The starting design is a 63-residue helical minibinder set against a C2 domain-containing protein from flowering plants (Mesangiospermae).

Target sequence: MGEPVGMLKVIVVQGKRLVIRDFKSSDPYVIVKLGNQTAKTKVINSCLNPVWNEELSFSLMDPVGVLYLEVFDKDRFKADDKMGHAHLSLQPIVSAARLRQILGVSSGETTLRKVIPDPDNCLVRESCVSCINGEVVQDVWLRLCGVESGEIQLQIKLMDPPAAP

Starting design: SSEGEREARKEGLARELRAAVDADDPRVEQKYEELRRVAIAYGDPYILPMVERMLAEWRARQQ

Modelled complex:
Amino acid sequence: MGEPVGMLKVIVVQGKRLVIRDFKSSDPYVIVKLGNQTAKTKVINSCLNPVWNEELSFSLMDPVGVLYLEVFDKDRFKADDKMGHAHLSLQPIVSAARLRQILGVSSGETTLRKVIPDPDNCLVRESCVSCINGEVVQDVWLRLCGVESGEIQLQIKLMDPPAAP
Amino acid sequence: SSEGEREARKEGLARELRAAVDADDPRVEQKYEELRRVAIAYGDPYILPMVERMLAEWRARQQ
């Protein structure tokens, strides 16, 4: 049983070069999970480069977890096909938010840390955690695993966590 | 994990620095240098500009 530490907003911005699952295209949607919490985007019909710009909300618990994504092709008459999966550790954004709070950073744009691609994460490119307009945000591009192509862009926003004792 | 330990270390040093600043402790400079060294060693110097801004404000209050 964890203690709530804040709210996470996950904007599923877009996908790029998603795999074909239905003849010449796919009807993609994204399921996002954090612990026992599940949310999903709407379906974008017949598009391999969908733009969702859809905000999903999750409660953050201690200890912080890992965000899991799975992309599906919506099918009307059979089970939806998988179009790949990815994950994102929330430790960097939560730690950056705590550090900002400890140091008393006021408004303005400030890079709090960087997270770089490595074999153990799904990052396509360098991702910065920043404080922008009083919000701690992270923009990420994730490579989809289990498939030959596809990337998902997320924007993660963390509401200010309570002050640490 | 190694990442979690590094984050906890930086957070601990930041708390010590903040506490020293709030108390006008003469060890503020020492606490800053320790945090700076650790942040650089962990490849994460991006917090240093805001730490240095906070430190400059504290130094101005000292004279």

The binder lays helices 1 and 3 against a target helix. Its Ala14, Arg18, Met50, Val51 and Met54 gather around target Leu103, while Glu11, Arg15 and Arg18 meet Ile102 and Ile47 meets Leu99. On a nearby target strand, Arg113 forms a salt bridge with binder Glu7 and touches the loop residues Asp44 and Tyr46. Throughout, residues numbered above 63 are the target's. Every structure here is computed, and every statement about binding is a prediction from a modelled interface, not a measurement.

## Design 1: A14R

Ala14, on helix 1, rests its methyl group against target Leu103. With A14R, the design scores far below the start, which remains the running best. The binder adopts a different pose, in which Arg14 forms a salt bridge with Asp120. A long, charged side chain probably cannot fit against the hydrophobic target helix.

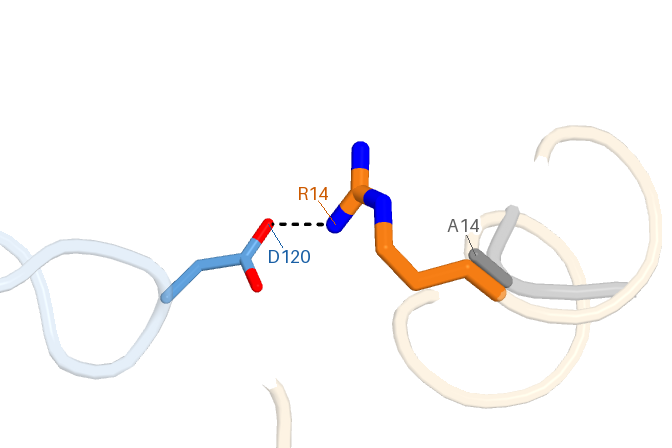
A14R with the old binder laid onto the new pose, showing the old side chain in gray, the new one in orange and target Asp120 in blue. Dashes in these pictures mark polar contacts in a single prediction; only those that persist from model to model count as bonds in the text.

## Design 2: M50L

Met50 reaches from helix 3 to target Leu103, Val105 and Leu112. M50L leaves the modelled interaction about as strong as before and is not kept. Leucine holds on to Val105 and trades the other contacts for Thr110, suggesting some freedom in the shape of the hydrophobic side chain here.

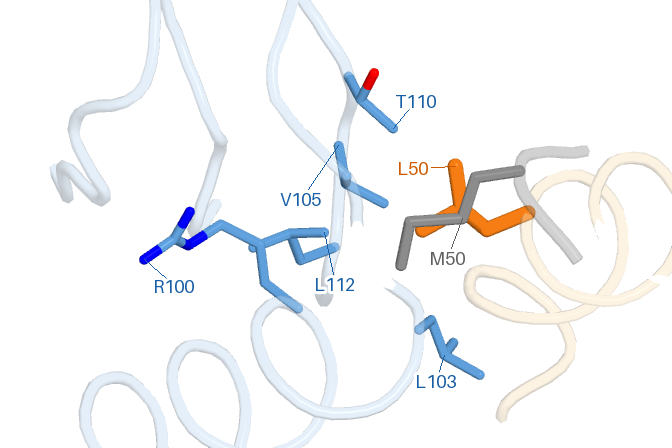
M50L among target Arg100, Leu103, Val105, Thr110 and Leu112.

## Design 3: R53K

Arg53, on helix 3, only grazes target Thr110. The R53K design scores level with the start and is set aside. Lysine brushes Ser107 instead, and binder Met54 loses touch with Leu103. Little seems to depend on which positive side chain occupies this edge.

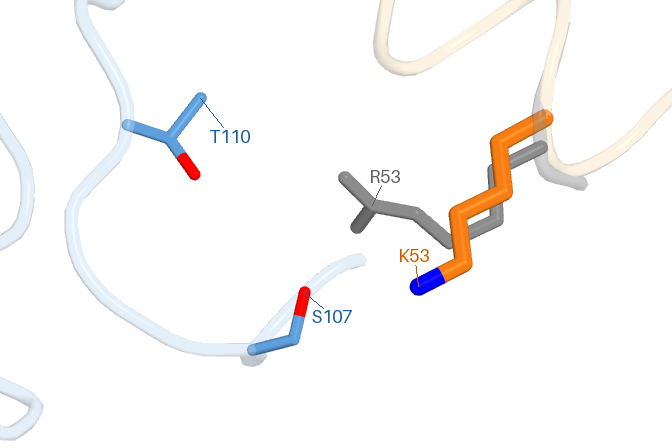
R53K beside target Ser107 and Thr110.

## Design 4: Y46D

The loop residue Tyr46 lies along target Arg113 and Lys114. Y46D is predicted to bind about as well as the start, so tyrosine stays. Aspartate keeps both neighbours and adds a hydrogen bond to the Lys114 backbone. That bond, with a negative charge beside basic residues, may make up for the missing ring.

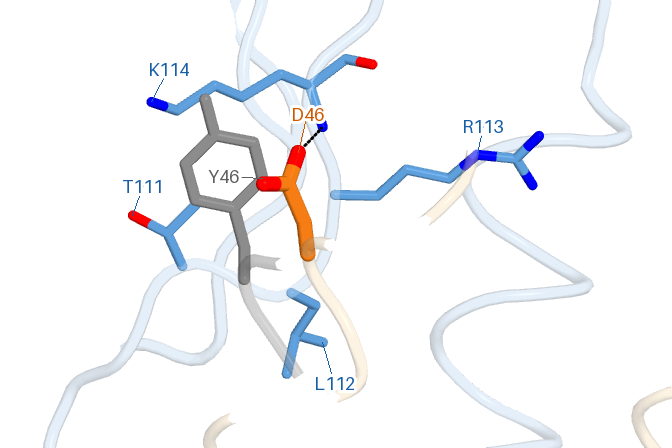
Y46D alongside target Thr111, Leu112, Arg113 and Lys114.

## Design 5: E11W/R53E

Glu11 on helix 1 contacts target Arg98 and Ile102, while Arg53 skims Thr110. E11W/R53E makes no appreciable difference to the prediction, and neither replacement is retained. Trp11 spreads over Ser95, Arg98, Leu99, Ile102 and Ala164, and Glu53 stays marginal. Binder Glu7, however, loses Ser95 and its salt bridge to Arg113, so gains and losses may cancel.

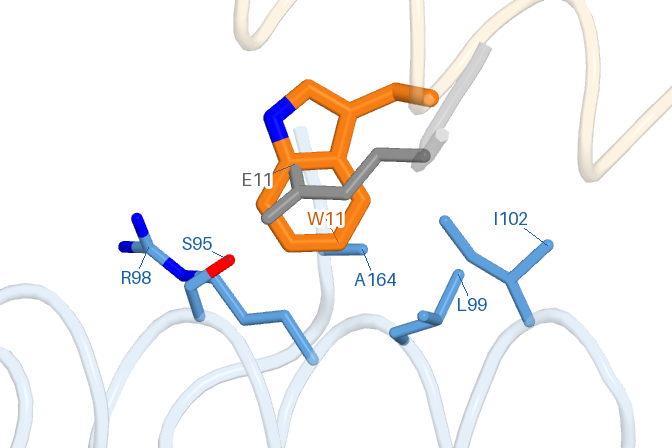
E11W with target Ser95, Arg98, Leu99, Ile102 and Ala164.

## Design 6: I47T

Ile47, on helix 3, sits against target Leu99. With I47T the modelled interaction gets stronger, and this design becomes the running best. Threonine itself makes only glancing contact with Leu99 and Leu103, but binder Lys10 now reaches Leu99 and no longer crowds the like-charged Arg113. Arg18 exchanges its packing against Ile102 for a hydrogen bond to that residue's backbone. The benefit may be indirect, with a smaller side chain letting helix 1 settle differently.

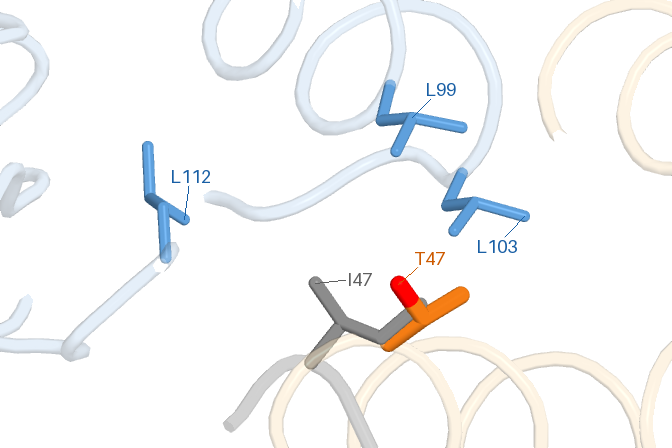
I47T near target Leu99, Leu103 and Leu112.

## Design 7: E3D/R18H

In the running best, Glu3 forms a salt bridge with target Arg113, and Arg18, further along helix 1, bonds to the Ile102 backbone. The E3D/R18H design is predicted to bind worse and is dropped. Asp3 finds no lasting partner, and His18 touches Ile102 without the hydrogen bond. Both shorter side chains appear to lack the necessary reach, though their separate costs are unknown.

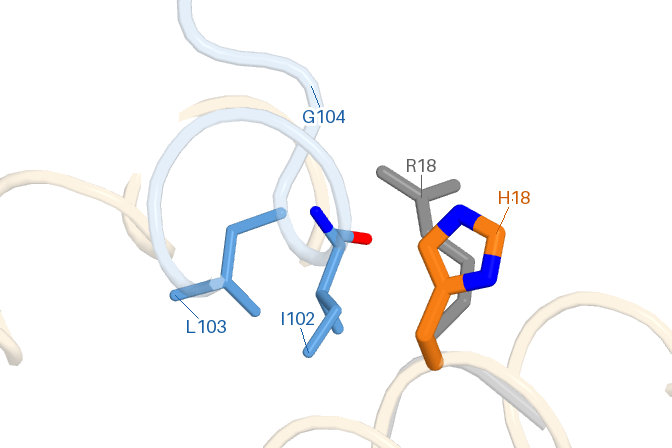
R18H beside target Ile102, Leu103 and Gly104.

## Design 8: E11I/L17F

Glu11 now lies against target Arg98 and Leu99, whereas Leu17, also on helix 1, has no consistent contact. E11I/L17F scores above the running best, and both replacements are carried forward with I47T. Ile11 covers Ser95, Arg98 and Leu99, and Phe17 reaches Leu103. More nonpolar surface against the target's leucines is a plausible reason, but this comparison cannot divide the credit.

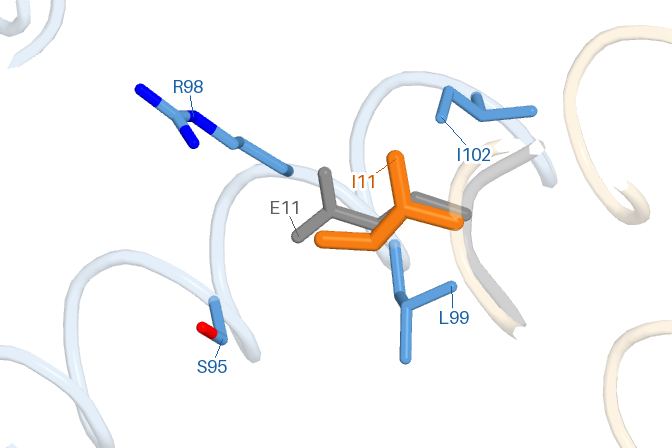
E11I with target Ser95, Arg98, Leu99 and Ile102.

## Design 9: A14I

Ala14 touches target Ile102 in the running best. After A14I the modelled interaction gets much weaker, so alanine stays. Ile14 contacts Leu99, Ile102 and Leu103, but binder Ile11 comes away from Ser95 and Leu99. The branched side chain probably props the helices apart, so that a residue with more contacts of its own gives a poorer overall fit.

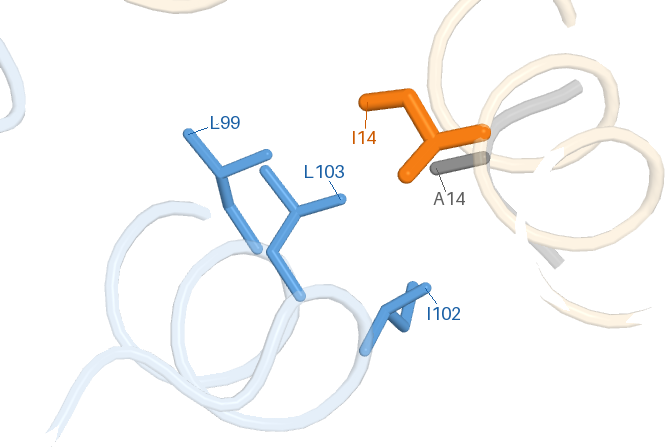
A14I facing target Leu99, Ile102 and Leu103.

## Design 10: Y46R/V51L

Tyr46 runs along the target strand from Thr111 to Lys114, and Val51 on helix 3 meets Leu103. Y46R/V51L scores far below the running best and is discarded. Arg46 retains packing only with Thr111 and brings its positive charge near Lys114. Leu51 still touches Leu103, but binder Met50 no longer does. Repulsion at the strand and crowding around Leu103 could both contribute.

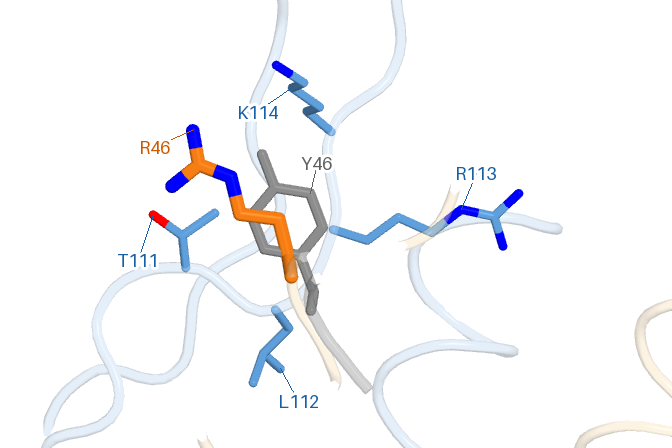
Y46R alongside target Thr111, Leu112, Arg113 and Lys114.

## Design 11: F17I

Phe17 leans on target Leu103. The F17I design is predicted to bind far worse, and phenylalanine is kept. Isoleucine still reaches Leu103, while binder Ile11 loses Ser95 and Arg18 stops packing against Ile102. Exchanging a flat ring for a branched chain may shift helix 1, but other contacts appear too, and the changes do not readily explain so large a drop.

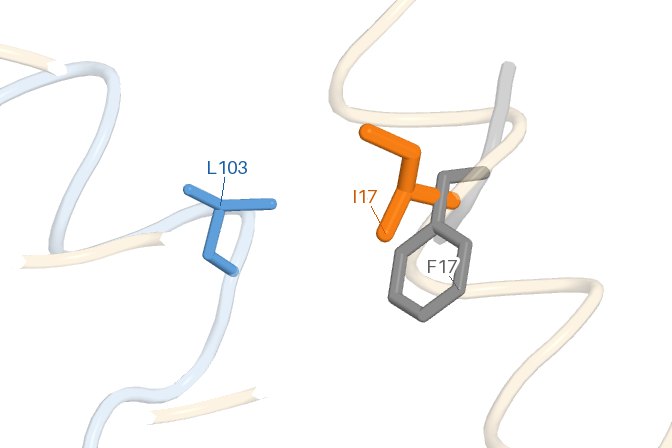
F17I next to target Leu103.

## Design 12: V51A

Val51 belongs to the cluster around target Leu103. With V51A the design scores about the same as the running best, which stands. Alanine still touches Leu103, as binder Ala14 now does, while Met50 loses Leu112. The extra bulk of valine seems dispensable.

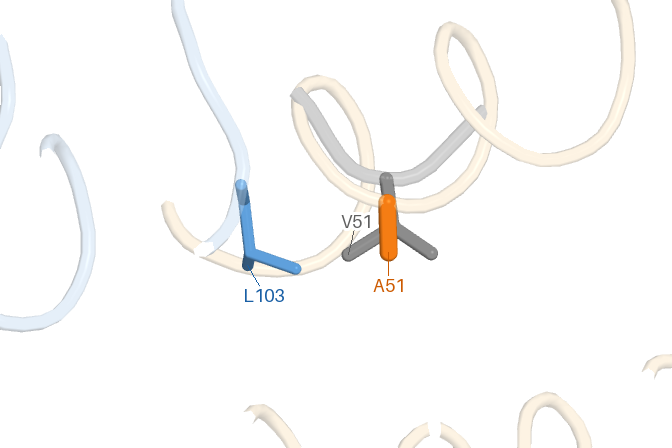
V51A next to target Leu103.

## Design 13: E3W/F17V

Glu3 pairs with target Arg113, and Phe17 contacts Leu103. The modelled interaction is essentially unchanged by E3W/F17V, and the pair is not adopted. Trp3 lies against Gln91 and Pro92, Val17 has no stable contact, and binder Asp44 gains a salt bridge to Arg113. A gain at position 3 may offset a loss at 17, although neither replacement is tested alone.

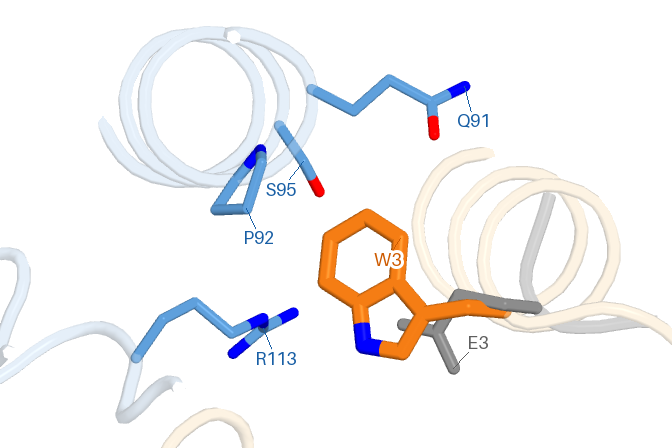
E3W with target Gln91, Pro92, Ser95 and Arg113.

## Design 14: T47A

Thr47 lightly brushes target Leu99 and Leu103. T47A scores below the running best, so threonine remains. Ala47 rests against Leu99, and binder Tyr46 loses Leu112. Since both isoleucine and alanine touch Leu99 and fare worse than threonine, neither that contact nor smallness alone accounts for the preference. Threonine's intermediate size or its hydroxyl may help position the neighbouring loop.

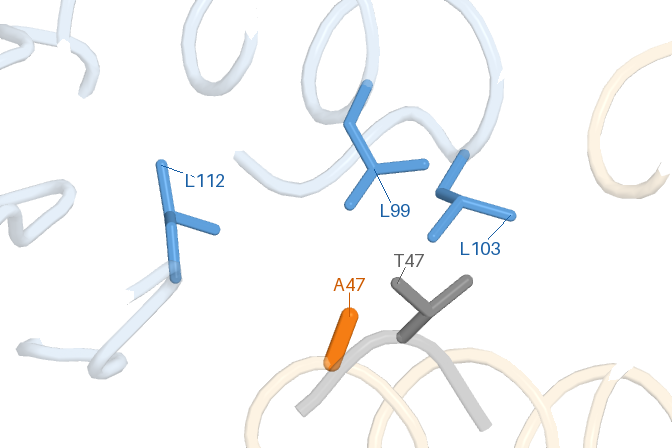
T47A near target Leu99, Leu103 and Leu112.

## Design 15: I11L/A14L

Ile11 spans target Ser95, Arg98 and Leu99, and Ala14 meets Ile102. With I11L/A14L, predicted binding is far worse, and neither replacement goes forward. Leu14 occupies Leu99, Ile102 and Leu103, while Leu11 contacts Arg98 and Ile102. Position 11 thus loses the same partners as with A14I, which points to bulk at 14 as the likely problem without clearing I11L.

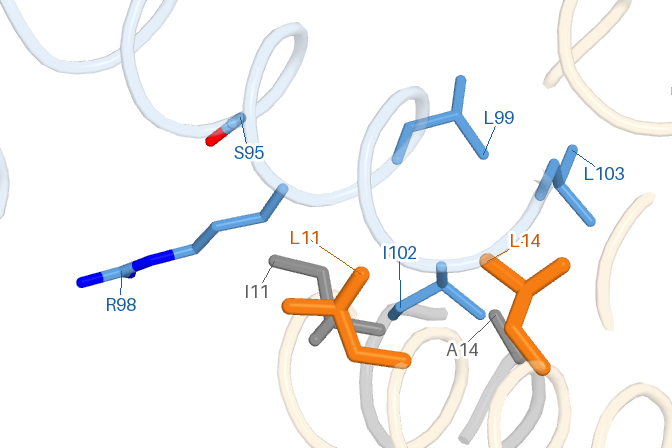
I11L/A14L against target Ser95, Arg98, Leu99, Ile102 and Leu103.

## Design 16: E3Y

Glu3, near the beginning of helix 1, makes its salt bridge with target Arg113. E3Y strengthens the modelled interaction and joins the running best. Tyrosine lies against Gln91 and Pro92 and keeps hold of Arg113 through a hydrogen bond. Elsewhere, binder Ala14 gains Leu103 and Arg53 gains Val105. Tyrosine probably suits this spot because its ring can cover the proline while its hydroxyl serves a polar partner.

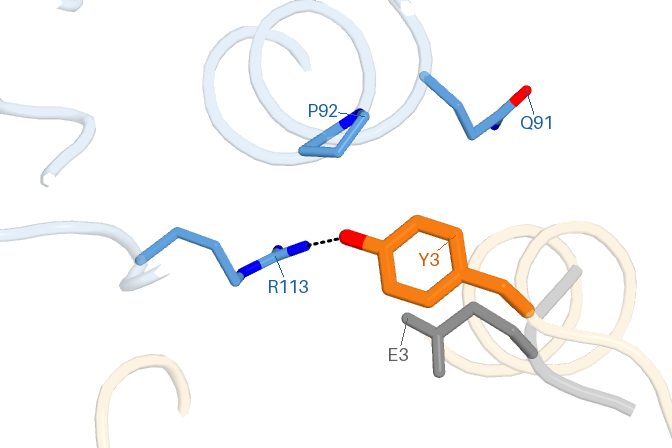
E3Y with target Gln91, Pro92 and Arg113.

## Design 17: Y46F

Tyr46 covers target Thr111, Leu112, Arg113 and Lys114. The Y46F design scores on a par with the running best and does not displace it. Phenylalanine preserves all of these contacts, which suggests that the hydroxyl adds little at this position.

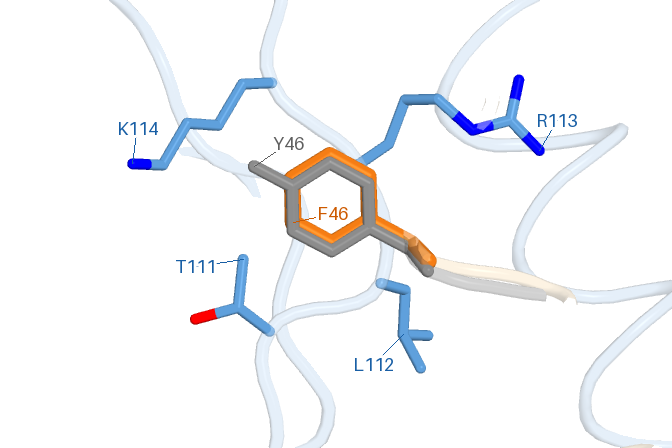
Y46F alongside target Thr111, Leu112, Arg113 and Lys114.

## Design 18: Y46M

Y46M replaces the same tyrosine, lying along target Thr111 to Lys114, with a flexible side chain. The design is predicted to bind worse and is not kept. Methionine touches Thr111, Leu112 and Arg113 but misses Lys114. Tyrosine, phenylalanine and aspartate all engage that lysine, whereas methionine and arginine fail to pack against it, so this contact may be what matters.

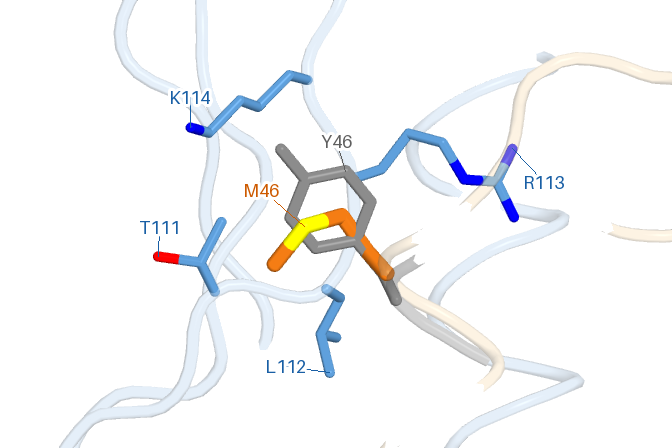
Y46M alongside target Thr111, Leu112, Arg113 and Lys114.

## Design 19: R18W/D44W

Arg18 lies against target Ile102 and bonds to its backbone, while Asp44 in the loop just reaches Arg113. R18W/D44W scores far below the running best and is rejected. The binder cannot be placed reliably, so no contacts can be assigned to either tryptophan. Loss of the backbone bond or excess bulk at either site might be responsible.

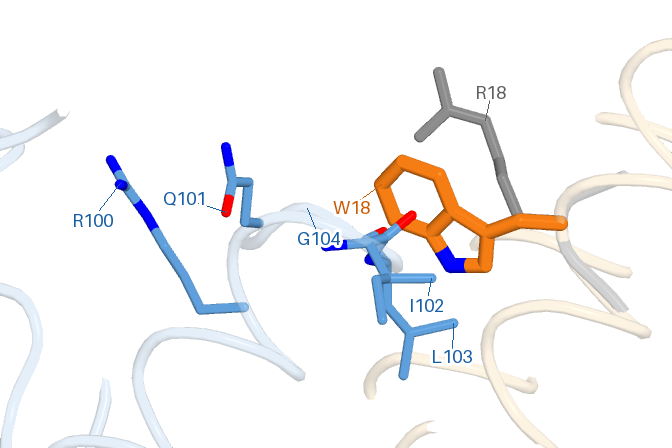
R18W, with the variant laid onto the earlier design's pose, beside target Arg100, Gln101, Ile102, Leu103 and Gly104.

## The best design and what the target wants

The best overall is design 16, which carries E3Y/E11I/L17F/I47T. It is predicted to bind far better than the start, and its interface is modelled with confidence.

Final sequence: SSYGEREARKIGLAREFRAAVDADDPRVEQKYEELRRVAIAYGDPYTLPMVERMLAEWRARQQ

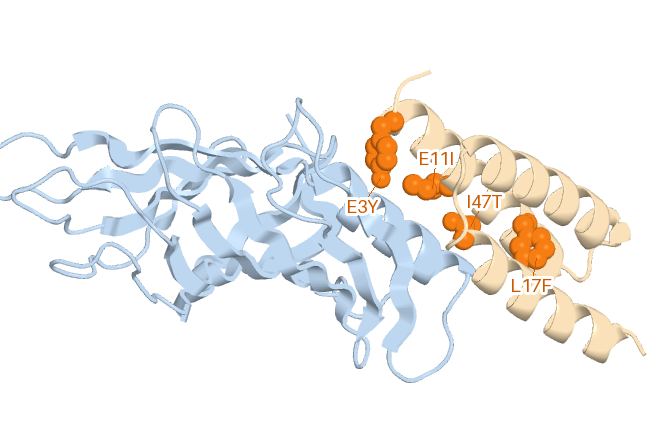
The whole final complex, with the target in pale blue, the binder in pale orange and the side chains that differ from the start as orange spheres.

The predictions favor a close hydrophobic fit around target Leu99, Ile102 and Leu103. On binder helix 1, that means a small alanine at 14, flanked by the combination of isoleucine at 11 and phenylalanine at 17. Toward either end of this helix, they favor side chains that both pack and form hydrogen bonds: tyrosine at 3 for Gln91, Pro92 and Arg113, and probably arginine at 18 for Ile102, though 18 is only ever changed alongside another position.

On helix 3, threonine is preferred at 47 over both isoleucine and alanine. Met50, Val51 and Met54 complete the nonpolar surround of Leu103, with leucine tolerated at 50 and alanine at 51, and position 53 shows little preference in the starting design. In the loop, position 46 is best served by a side chain that engages the target strand through to Lys114, as either aromatic ring does and as aspartate does in the starting design.

The clearest thing to avoid is bulk at 14, since every design that enlarges it scores far lower. The predictions also disfavor isoleucine at 17 and methionine at 46 and, on the weaker evidence of paired replacements, a positive charge at 46 or the loss of Arg18.